The target is a pentatricopeptide repeat-containing protein from Papaver somniferum.

Target sequence: MHVGSSLIEMYAKCGNLTDAEYVFHAMPTRDMISWNSIIKAYSQNGYPKKAIMHFRKMTEEEGIKPTSTTFVAVLSACSHSGLVDEGLTFLRQ

Starting antibody Fv: VH: EVQLVESGGGLVQPGGSLRLSCAASGFTIGTYFMSWVRQAPGKGLEWVASILLIVGFTDYADSVKGRFTISADTSKNTAYLQMNSLRAEDTAVYYCARGRNYSALQALWGQGTLVTVSS VL: DIQMTQSPSSLSASVGDRVTITCRASQDIDKWLAWYQQKPGKAPKLLIYSASRLQSGVPSRFSGSGSGTDFTLTISSLQPEDFATYYCQQSYEFPLTFGQGTKVEIK

Co-folded model of the target and the binder:
């Protein structure tokens, strides 16, 4: 459902990650779009540990596979850490 | 064929240091969560530390924070646990574990290496 | 930190018995719970992840259920190779804490 993912993004732009997380948990199903939205929310608001926490949960879901959008969001979270080159190597495989 | 082999355990005095190694074969460590989990004799499991190298993530249990450092070297396909300022309560079998894909859940385990901290 | 409490600490059972082990989290962890089996002298083995998902290669007599704070591991018909210690672990947030373990022994 795209409405839930749009709400997550709206709350993230306002810095309200508590409500973004609430929306994410309240969604009846959590698909690839919703996972990418919550990961992006934490990455863009300077919470790399929480972005990584959601990324690993996404990878535990059956039928949901990380995409290039997912990896860009995760790499954005680590750009401050100086590991961008290693992240880019991972994307190339 | 996919396996983890720990080494570097042994007897050490309190305040001493040890470096544990976890050599991986059959996969590339840089793209998986690698973790150390320990088990004191006759006791349960305790998560110690995890690393996801591709994004520079590390985290530690409060009991070892500031004393232990997890790291990895992709050129040697090996993860490490540097243990400093060792205490008697650090005595345990230390297991290296690999996550399930990018998950921090411990799906593949080594057989462990014993660390004994005693005077 | 999230505390995980298993019950019972130990139990005795016979081959063929239905065995139920519970795990309670100190806060809501949604479905982010795993179960491990450990035999004496061996490393742990992942059985269940995401509360109810069976890890590849694990017999179907193992099942997991629950969400929120209360979780259950069930062995529908205990086999001789199932006598072991079982641990739950929350994967909701770091640190990834384990329960204290449940030992399943031969009656």
């Amino acid at each position: 459902m795209h409405v839930g993912s749009s709400l997550i993004e709206m709350y993230a732009k306002c810095g309200n990650l508590t409500d973004a997380e609430y929306v994410f948990h309240a969604m009846p199903t959590r698909d690839m779009i919703s996972w990418n939205s919550i990961i992006k929310a934490y990455s863009q608001n300077g919470y790399p540990k929480k972005a990584i926490m959601h990324f690993r949960k996404m990878t535990e879901e059956e039928g949901i596979k990380p995409t290039s959008t997912t990896f860009v969001a995760v790499l954005s979270a680590c750009s401050h850490s100086g590991l961008v080159d290693e992240g880019l190597t991972f994307l190339r495989q | 064929e996919v396996q983890l082999v720990e080494s570097g355990g042994g007897l050490v005095q309190p305040g001493g240091s040890l470096r544990l190694s976890c050599a991986a074969s059959g996969f590339t460590i840089g793209t998986y969560f690698m973790s150390w989990v320990r088990q004191a004799p006759g006791k349960g499991l305790e998560w110690v530390a995890s690393i996801l190298l591709i994004v520079g993530f590390t985290d530690y249990a409060d009991s070892v924070k500031g004393r232990f450092t997890i790291s990895a070297d992709t050129s040697k396909n090996t993860a490490y646990l540097q243990m400093n300022s060792l205490r008697a309560e650090d005595t345990a079998v230390y297991y290296c574990a690999r996550g399930r894909n990018y998950s921090a859940l411990q799906a593949l385990w080594g057989q462990g290496t014993l660390v004994t901290v005693s005077s | 930190d999230i505390q995980m409490t298993q019950s019972p600490s130990s139990l005795s059972a016979s081959v063929g018995d239905r065995v139920t082990i519970t795990c309670r989290a100190s806060q809501d962890i949604d479905k982010w719970l795993a179960w491990y089996q450990q035999k004496p002298g061996k490393a742990p083995k992942l059985l269940i992840y995401s509360a109810s998902r069976l890890q590849s290669g694990v017999p179907s007599r193992f099942s997991g259920s629950g969400s929120g704070t209360d979780f259950t591991l069930t062995i529908s018909s205990l086999q001789p190779e199932d006598f072991a210690t079982y641990y739950c672990q929350q994967s909701y947030e770091f640190p990834l804490t384990f329960g204290q373990g449940t030992k399943v022994e031969i009656k």

All structures and binding effects here come from computation, and none has been measured.

The first candidate puts serine in place of H:Thr31 and phenylalanine in place of H:Tyr102. (H: and L: mark the antibody's heavy and light chains, each numbered sequentially; unprefixed residues are the target's.) The threonine rests on Phe90, and the tyrosine, in CDR-H3, lies against Phe55, Thr59, Phe71 and Phe90. As far as binding goes, the pair is predicted to be neutral, so the starting design remains the running best. Both new residues keep those partners, suggesting that this largely aromatic patch does not need the tyrosine hydroxyl.

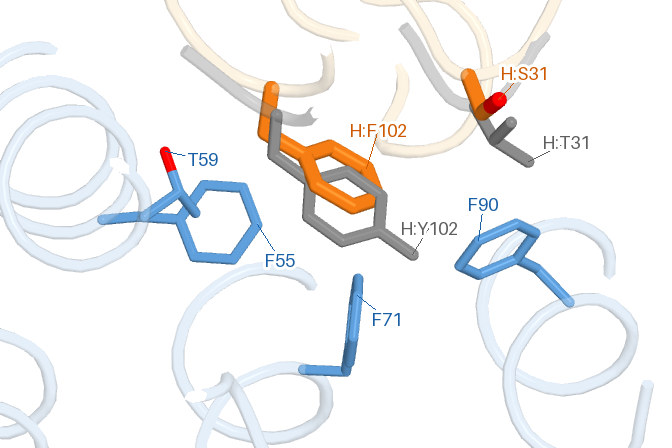
Serine at H:31 and phenylalanine at H:102 by Phe55, Thr59, Phe71 and Phe90, with old side chains gray, new ones orange and target residues blue. These views use one predicted model apiece and draw its polar contacts as dashes; the description keeps to bonds found in a majority of the models.

Next come tryptophan in place of H:Tyr102 and tyrosine in place of H:Ile54, which touches Phe90 and shares a backbone hydrogen bond with Gly87. This binder is predicted to match the running best. The tryptophan fits the same aromatic patch, while H:Tyr54 gives up its predecessor's interactions to lie against Glu86 and Gly87. Opposing effects could be cancelling.

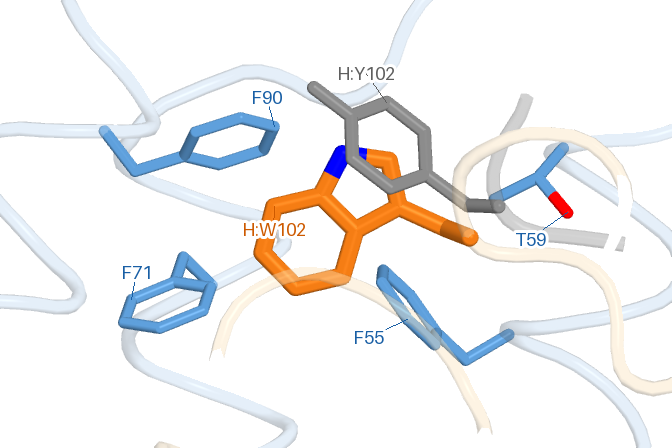
Tryptophan at H:102 with Phe55, Thr59, Phe71 and Phe90.

Valine in place of H:Ala104 enlarges a residue that only grazes Arg56. The substitution is modelled as neutral for binding. Valine does press against Arg56, but losses elsewhere, including the salt bridge from H:Asp59 to Lys49, may offset that.

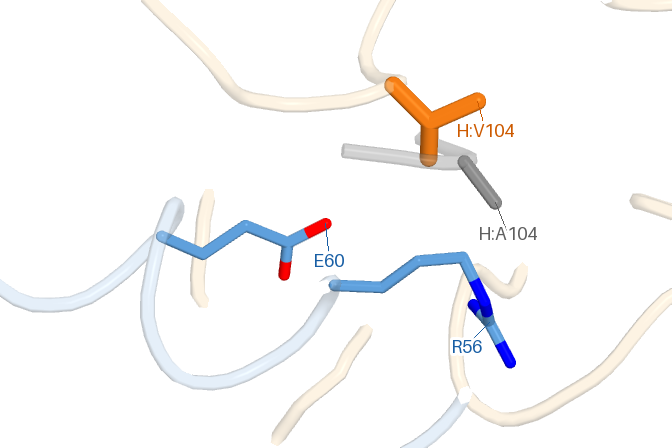
Valine at H:104 near Arg56 and Glu60.

Proline in place of the same H:Ala104 is also compared with the running best, and its computed binding is equivalent. It too meets Arg56, while H:Leu105 leaves Glu60 and L:Arg53 leaves Glu62. Extra bulk here seems merely to trade contacts, and alanine stays.

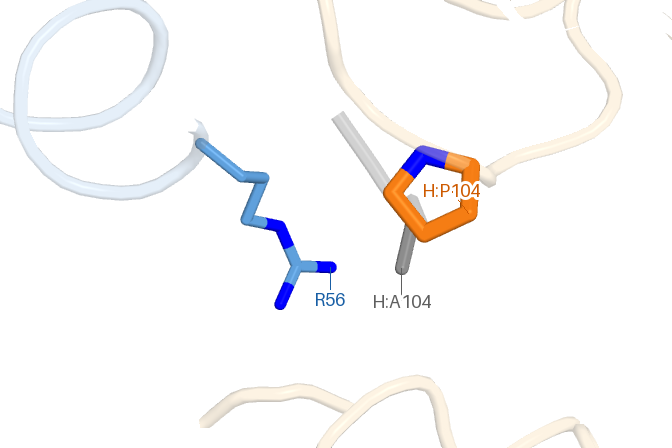
Proline at H:104 beside Arg56.

In CDR-L3, aspartate goes in place of L:Tyr92, which leans on Lys57 and hydrogen-bonds to it through the backbone. For predicted binding this is beneficial, and the candidate becomes the running best. The backbone bond survives and the carboxylate adds a salt bridge to Lys57. A compact polar partner probably suits the lysine better than a ring does.

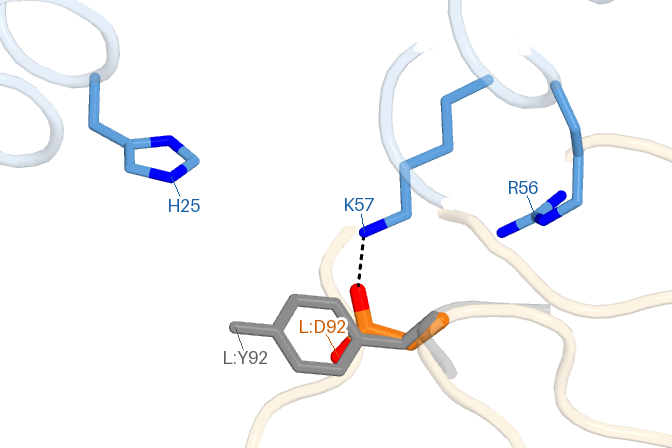
Aspartate at L:92 with His25, Arg56 and Lys57.

Lysine in place of H:Tyr102 replaces the ring now sitting on Phe55, Thr59 and Phe71. This binder is predicted to underperform the running best and is dropped. It has no reliable modelled pose, so its contacts are unknown, but a charged, flexible side chain is plausibly a poor match for a patch that accepts aromatic rings.

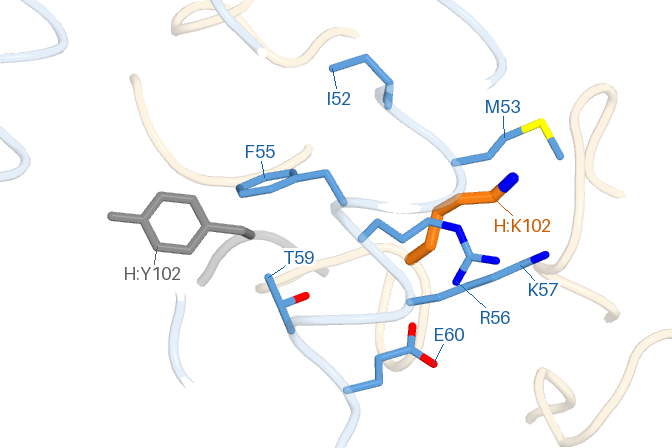
Lysine at H:102, overlaid on the earlier design's pose, with Phe55, Arg56, Thr59, Glu60 and neighbors.

Threonine in place of L:Ser50 adds a methyl group to a residue just brushing Glu60. The change is expected to be neutral for binding and is not kept. Threonine makes fuller contact with Glu60, though a methyl probably has little to offer an acidic residue.

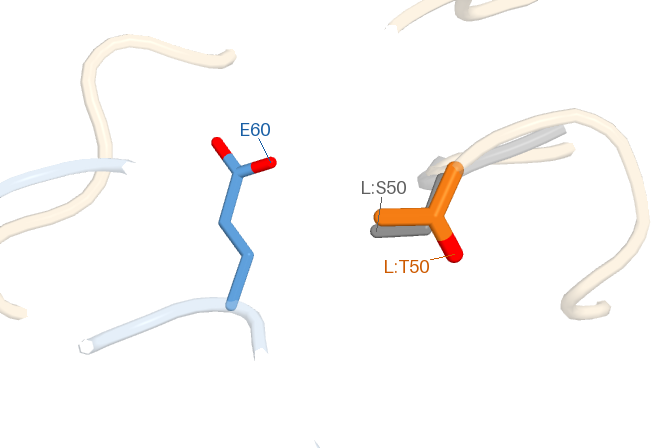
Threonine at L:50 next to Glu60.

Another candidate has tyrosine in place of L:Phe94, which lies against Lys49 and Met53. Its predicted binding is better, making it the running best. The ring keeps the same partners, while H:Phe33 gains contact with Arg56 and H:Tyr102 shifts from Phe55 to the target's Lys65. No hydrogen bond appears for the new hydroxyl, so the local contacts do not explain the gain.

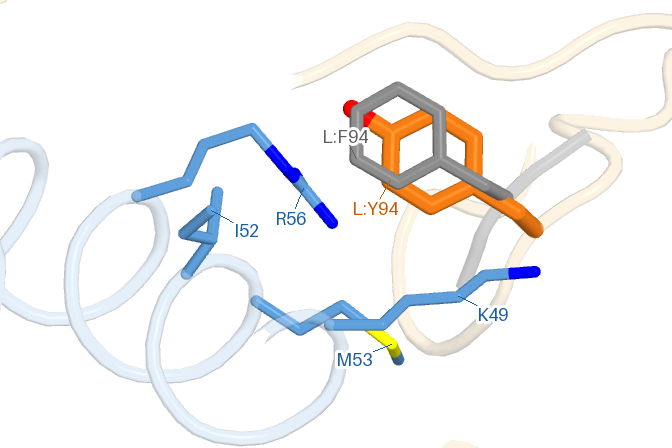
Tyrosine at L:94 with Lys49, Ile52, Met53 and Arg56.

Tyrosine in place of H:Phe33 comes together with valine in place of H:Tyr102. The phenylalanine covers Ile52, Phe55 and Arg56, and the tyrosine by now touches Lys65, Pro66 and Phe71. In binding terms the combination is predicted to be detrimental, and it is discarded. H:Tyr33 only skims Ile52, and the valine sits on Phe55, Thr59 and Phe90. Lost packing at H:33, the missing ring at H:102, or both could be responsible.

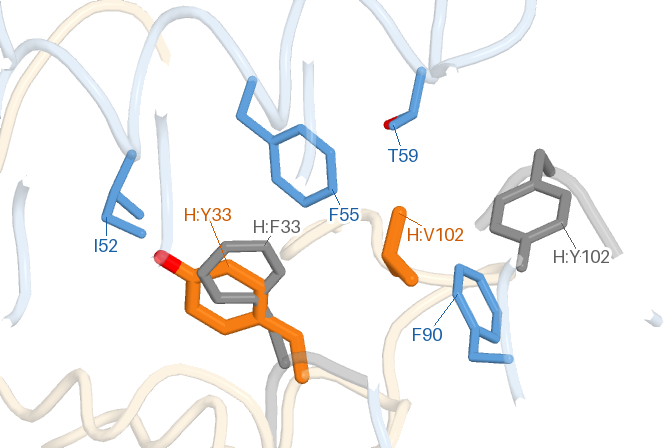
Tyrosine at H:33 and valine at H:102 with Ile52, Phe55, Thr59 and Phe90, the old binder overlaid on the new pose.

Lysine in place of L:Ser91 lengthens a residue whose backbone hydrogen-bonds to Arg56. This binder is predicted to outbind the running best by a wide margin, and takes over. The lysine keeps that bond, runs alongside Arg56 despite their like charges, and forms a salt bridge with Glu60. H:Phe33 and H:Arg100 also engage Glu60, and H:Ile54 reaches Phe71, although the light chain loses polar links to Glu61 and Glu62. The gain likely reflects this broader resettling as well as the new charge pair.

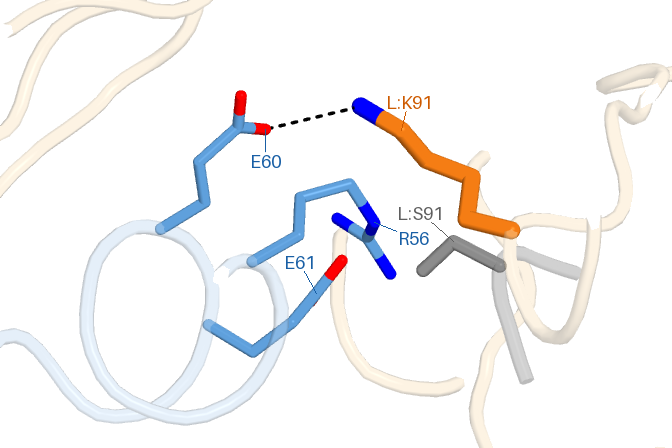
Lysine at L:91 with Arg56, Glu60 and Glu61.

Isoleucine in place of H:Leu53 reshapes a CDR-H2 side chain that touches Phe90. It is computed to be neutral for binding, and leucine stays. The isoleucine leaves Phe90 and only just reaches Leu83 and Glu86, so the original contact seems dispensable.

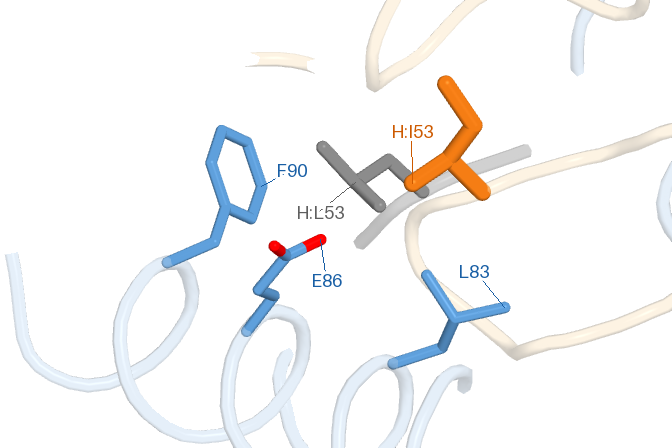
Isoleucine at H:53 near Leu83, Glu86 and Phe90.

The following candidate combines proline in place of H:Leu53, the Phe90 neighbor, with phenylalanine in place of L:Tyr94, which rests on Met53. Its modelled binding is better than the running best's, and both substitutions carry forward. The restored phenylalanine stays on Met53, the proline has no consistent target contact, and H:Tyr102 gains a backbone hydrogen bond with Thr59. Proline might help by stiffening its loop, but neither substitution is tested alone in this background.

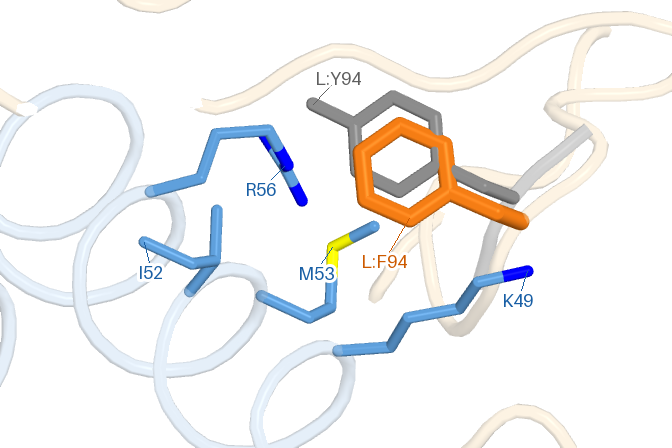
Phenylalanine at L:94 with Lys49, Ile52, Met53 and Arg56.

Tyrosine in place of L:Lys91 exchanges the side chain that flanks Arg56 and pairs with Glu60. For binding, this is predicted to be strongly detrimental, so lysine stays. The model finds no dependable pose. Tyrosine cannot form the salt bridge, and its ring may be too bulky for a spot that accommodates serine or a slender lysine.

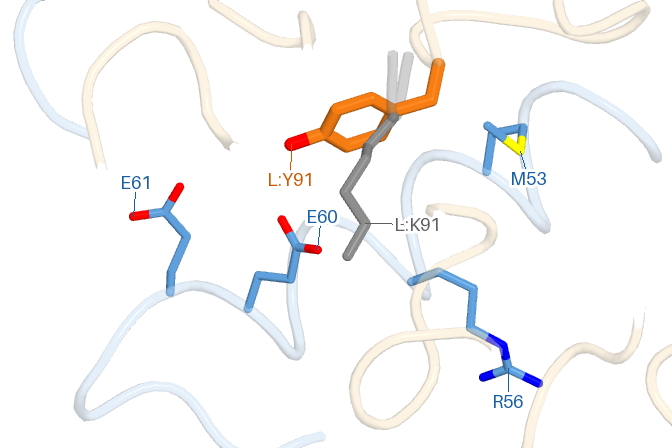
Tyrosine at L:91 with Met53, Arg56, Glu60 and Glu61.

Asparagine in place of L:Asp92 removes the charge that pairs with Lys57. The binder is expected to match the running best, which keeps its aspartate. Asparagine holds the backbone bond and swaps the salt bridge for a hydrogen bond, suggesting that a small polar partner for Lys57 is enough.

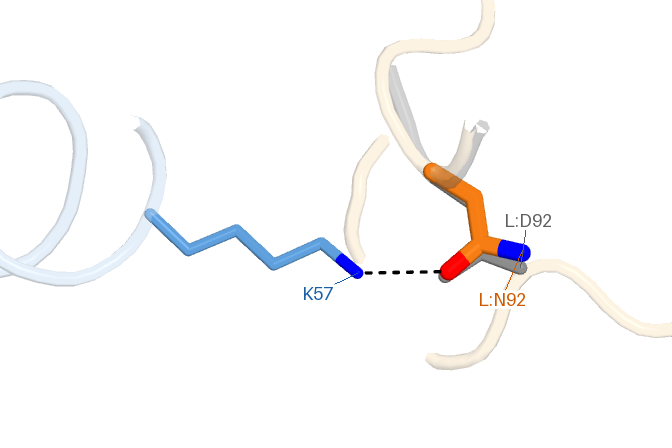
Asparagine at L:92 facing Lys57.

Glutamine in place of H:Gly56 adds a side chain where there is no lasting target contact. The prediction is neutral for binding, and glycine remains. Glutamine reaches Leu83, but this apparently peripheral contact adds little.

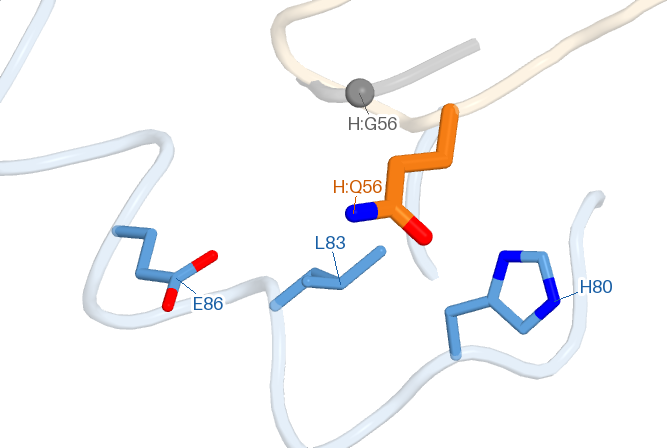
Glutamine at H:56 near His80, Leu83 and Glu86.

Serine goes in place of H:Phe57, whose ring spans Ile52 and Cys78. The variant's computed binding is worse than the running best's, and it is set aside. Serine still touches Ile52 but not Cys78, so the likely cost is lost hydrophobic coverage across these helical residues.

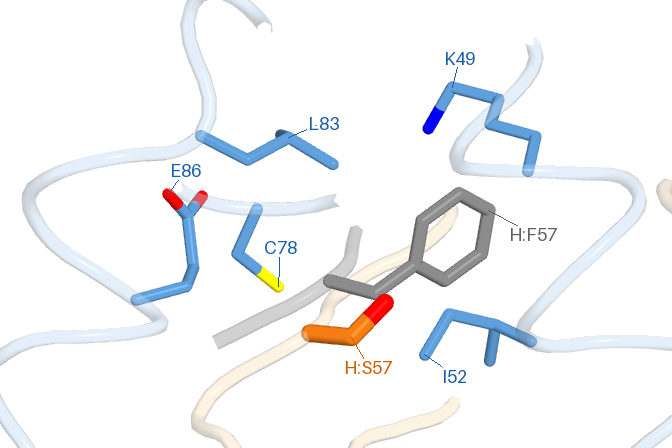
Serine at H:57 with Lys49, Ile52, Cys78, Leu83 and Glu86.

Aspartate in place of H:Asn101 charges a residue that sits against Thr59. As far as predicted binding goes, it is neutral and is not adopted. Aspartate stays on Thr59, while H:Tyr102 loses its hold on that residue and H:Thr31 gains Phe71, perhaps an even exchange.

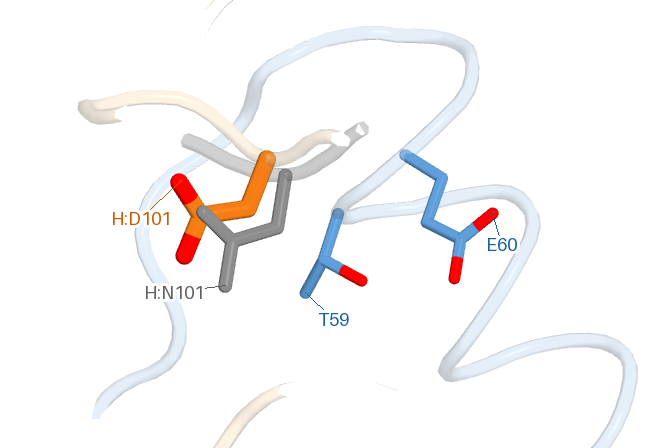
Aspartate at H:101 by Thr59 and Glu60.

Glycine in place of H:Asn101 removes the side chain against Thr59 altogether. This binder is predicted to match the running best, so asparagine stays. Glycine hardly contacts Thr59 or Glu60, implying that the side chain matters little. The salt bridge from L:Lys91 to Glu60 also disappears, a hint that it is not that lysine's only contribution.

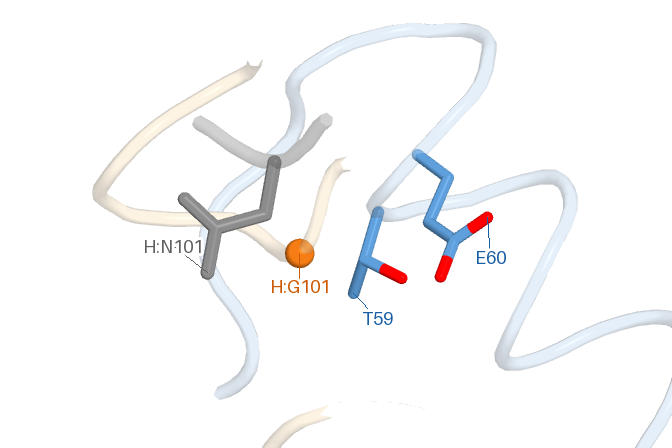
Glycine at H:101 by Thr59 and Glu60.

The overall best design differs from the start by lysine at L:91, aspartate at L:92 and proline at H:53. It is predicted to bind far better, with a confidently modelled interface.

Final sequence: VH: EVQLVESGGGLVQPGGSLRLSCAASGFTIGTYFMSWVRQAPGKGLEWVASILPIVGFTDYADSVKGRFTISADTSKNTAYLQMNSLRAEDTAVYYCARGRNYSALQALWGQGTLVTVSS VL: DIQMTQSPSSLSASVGDRVTITCRASQDIDKWLAWYQQKPGKAPKLLIYSASRLQSGVPSRFSGSGSGTDFTLTISSLQPEDFATYYCQQKDEFPLTFGQGTKVEIK

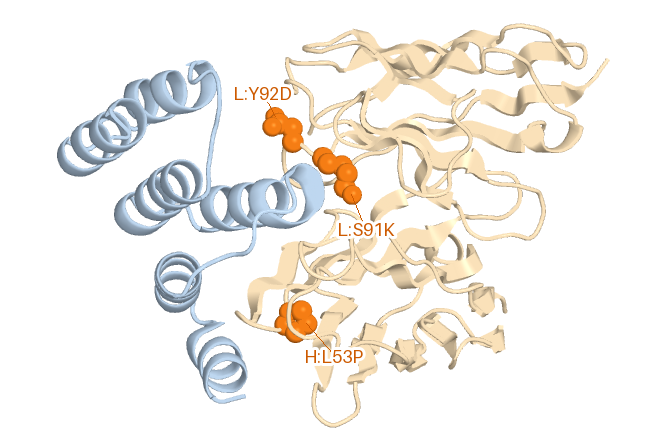
The final complex, with the target pale blue, the binder pale orange and side chains that differ from the start as orange spheres.

Against this target, the predictions favor polar residues on the charged stretch from Arg56 to Glu60: lysine at L:91, running along Arg56 to Glu60, and aspartate or asparagine at L:92 for Lys57. Beside them, L:94 takes an aromatic ring against Met53, with no consistent case for a hydroxyl.

The nonpolar surface calls for hydrophobic cover from the heavy chain. In the final model, H:Phe57 lies over Ile52 and Cys78, H:Phe33 over Ile52 and Phe55, and H:Leu52, H:Ile54 and H:Val55 against Phe55, Phe71, Val74, Leu75 and Phe90. An aromatic residue is favored at H:102, where tyrosine ends up by Thr59, Gly63, Lys65 and Pro66. Proline at H:53 is supported only as part of a pair.

The predictions argue against tyrosine at L:91, serine at H:57, lysine at H:102, and tyrosine at H:33 combined with valine at H:102. Merely adding contact at H:56, H:104 or L:50 brings no predicted gain.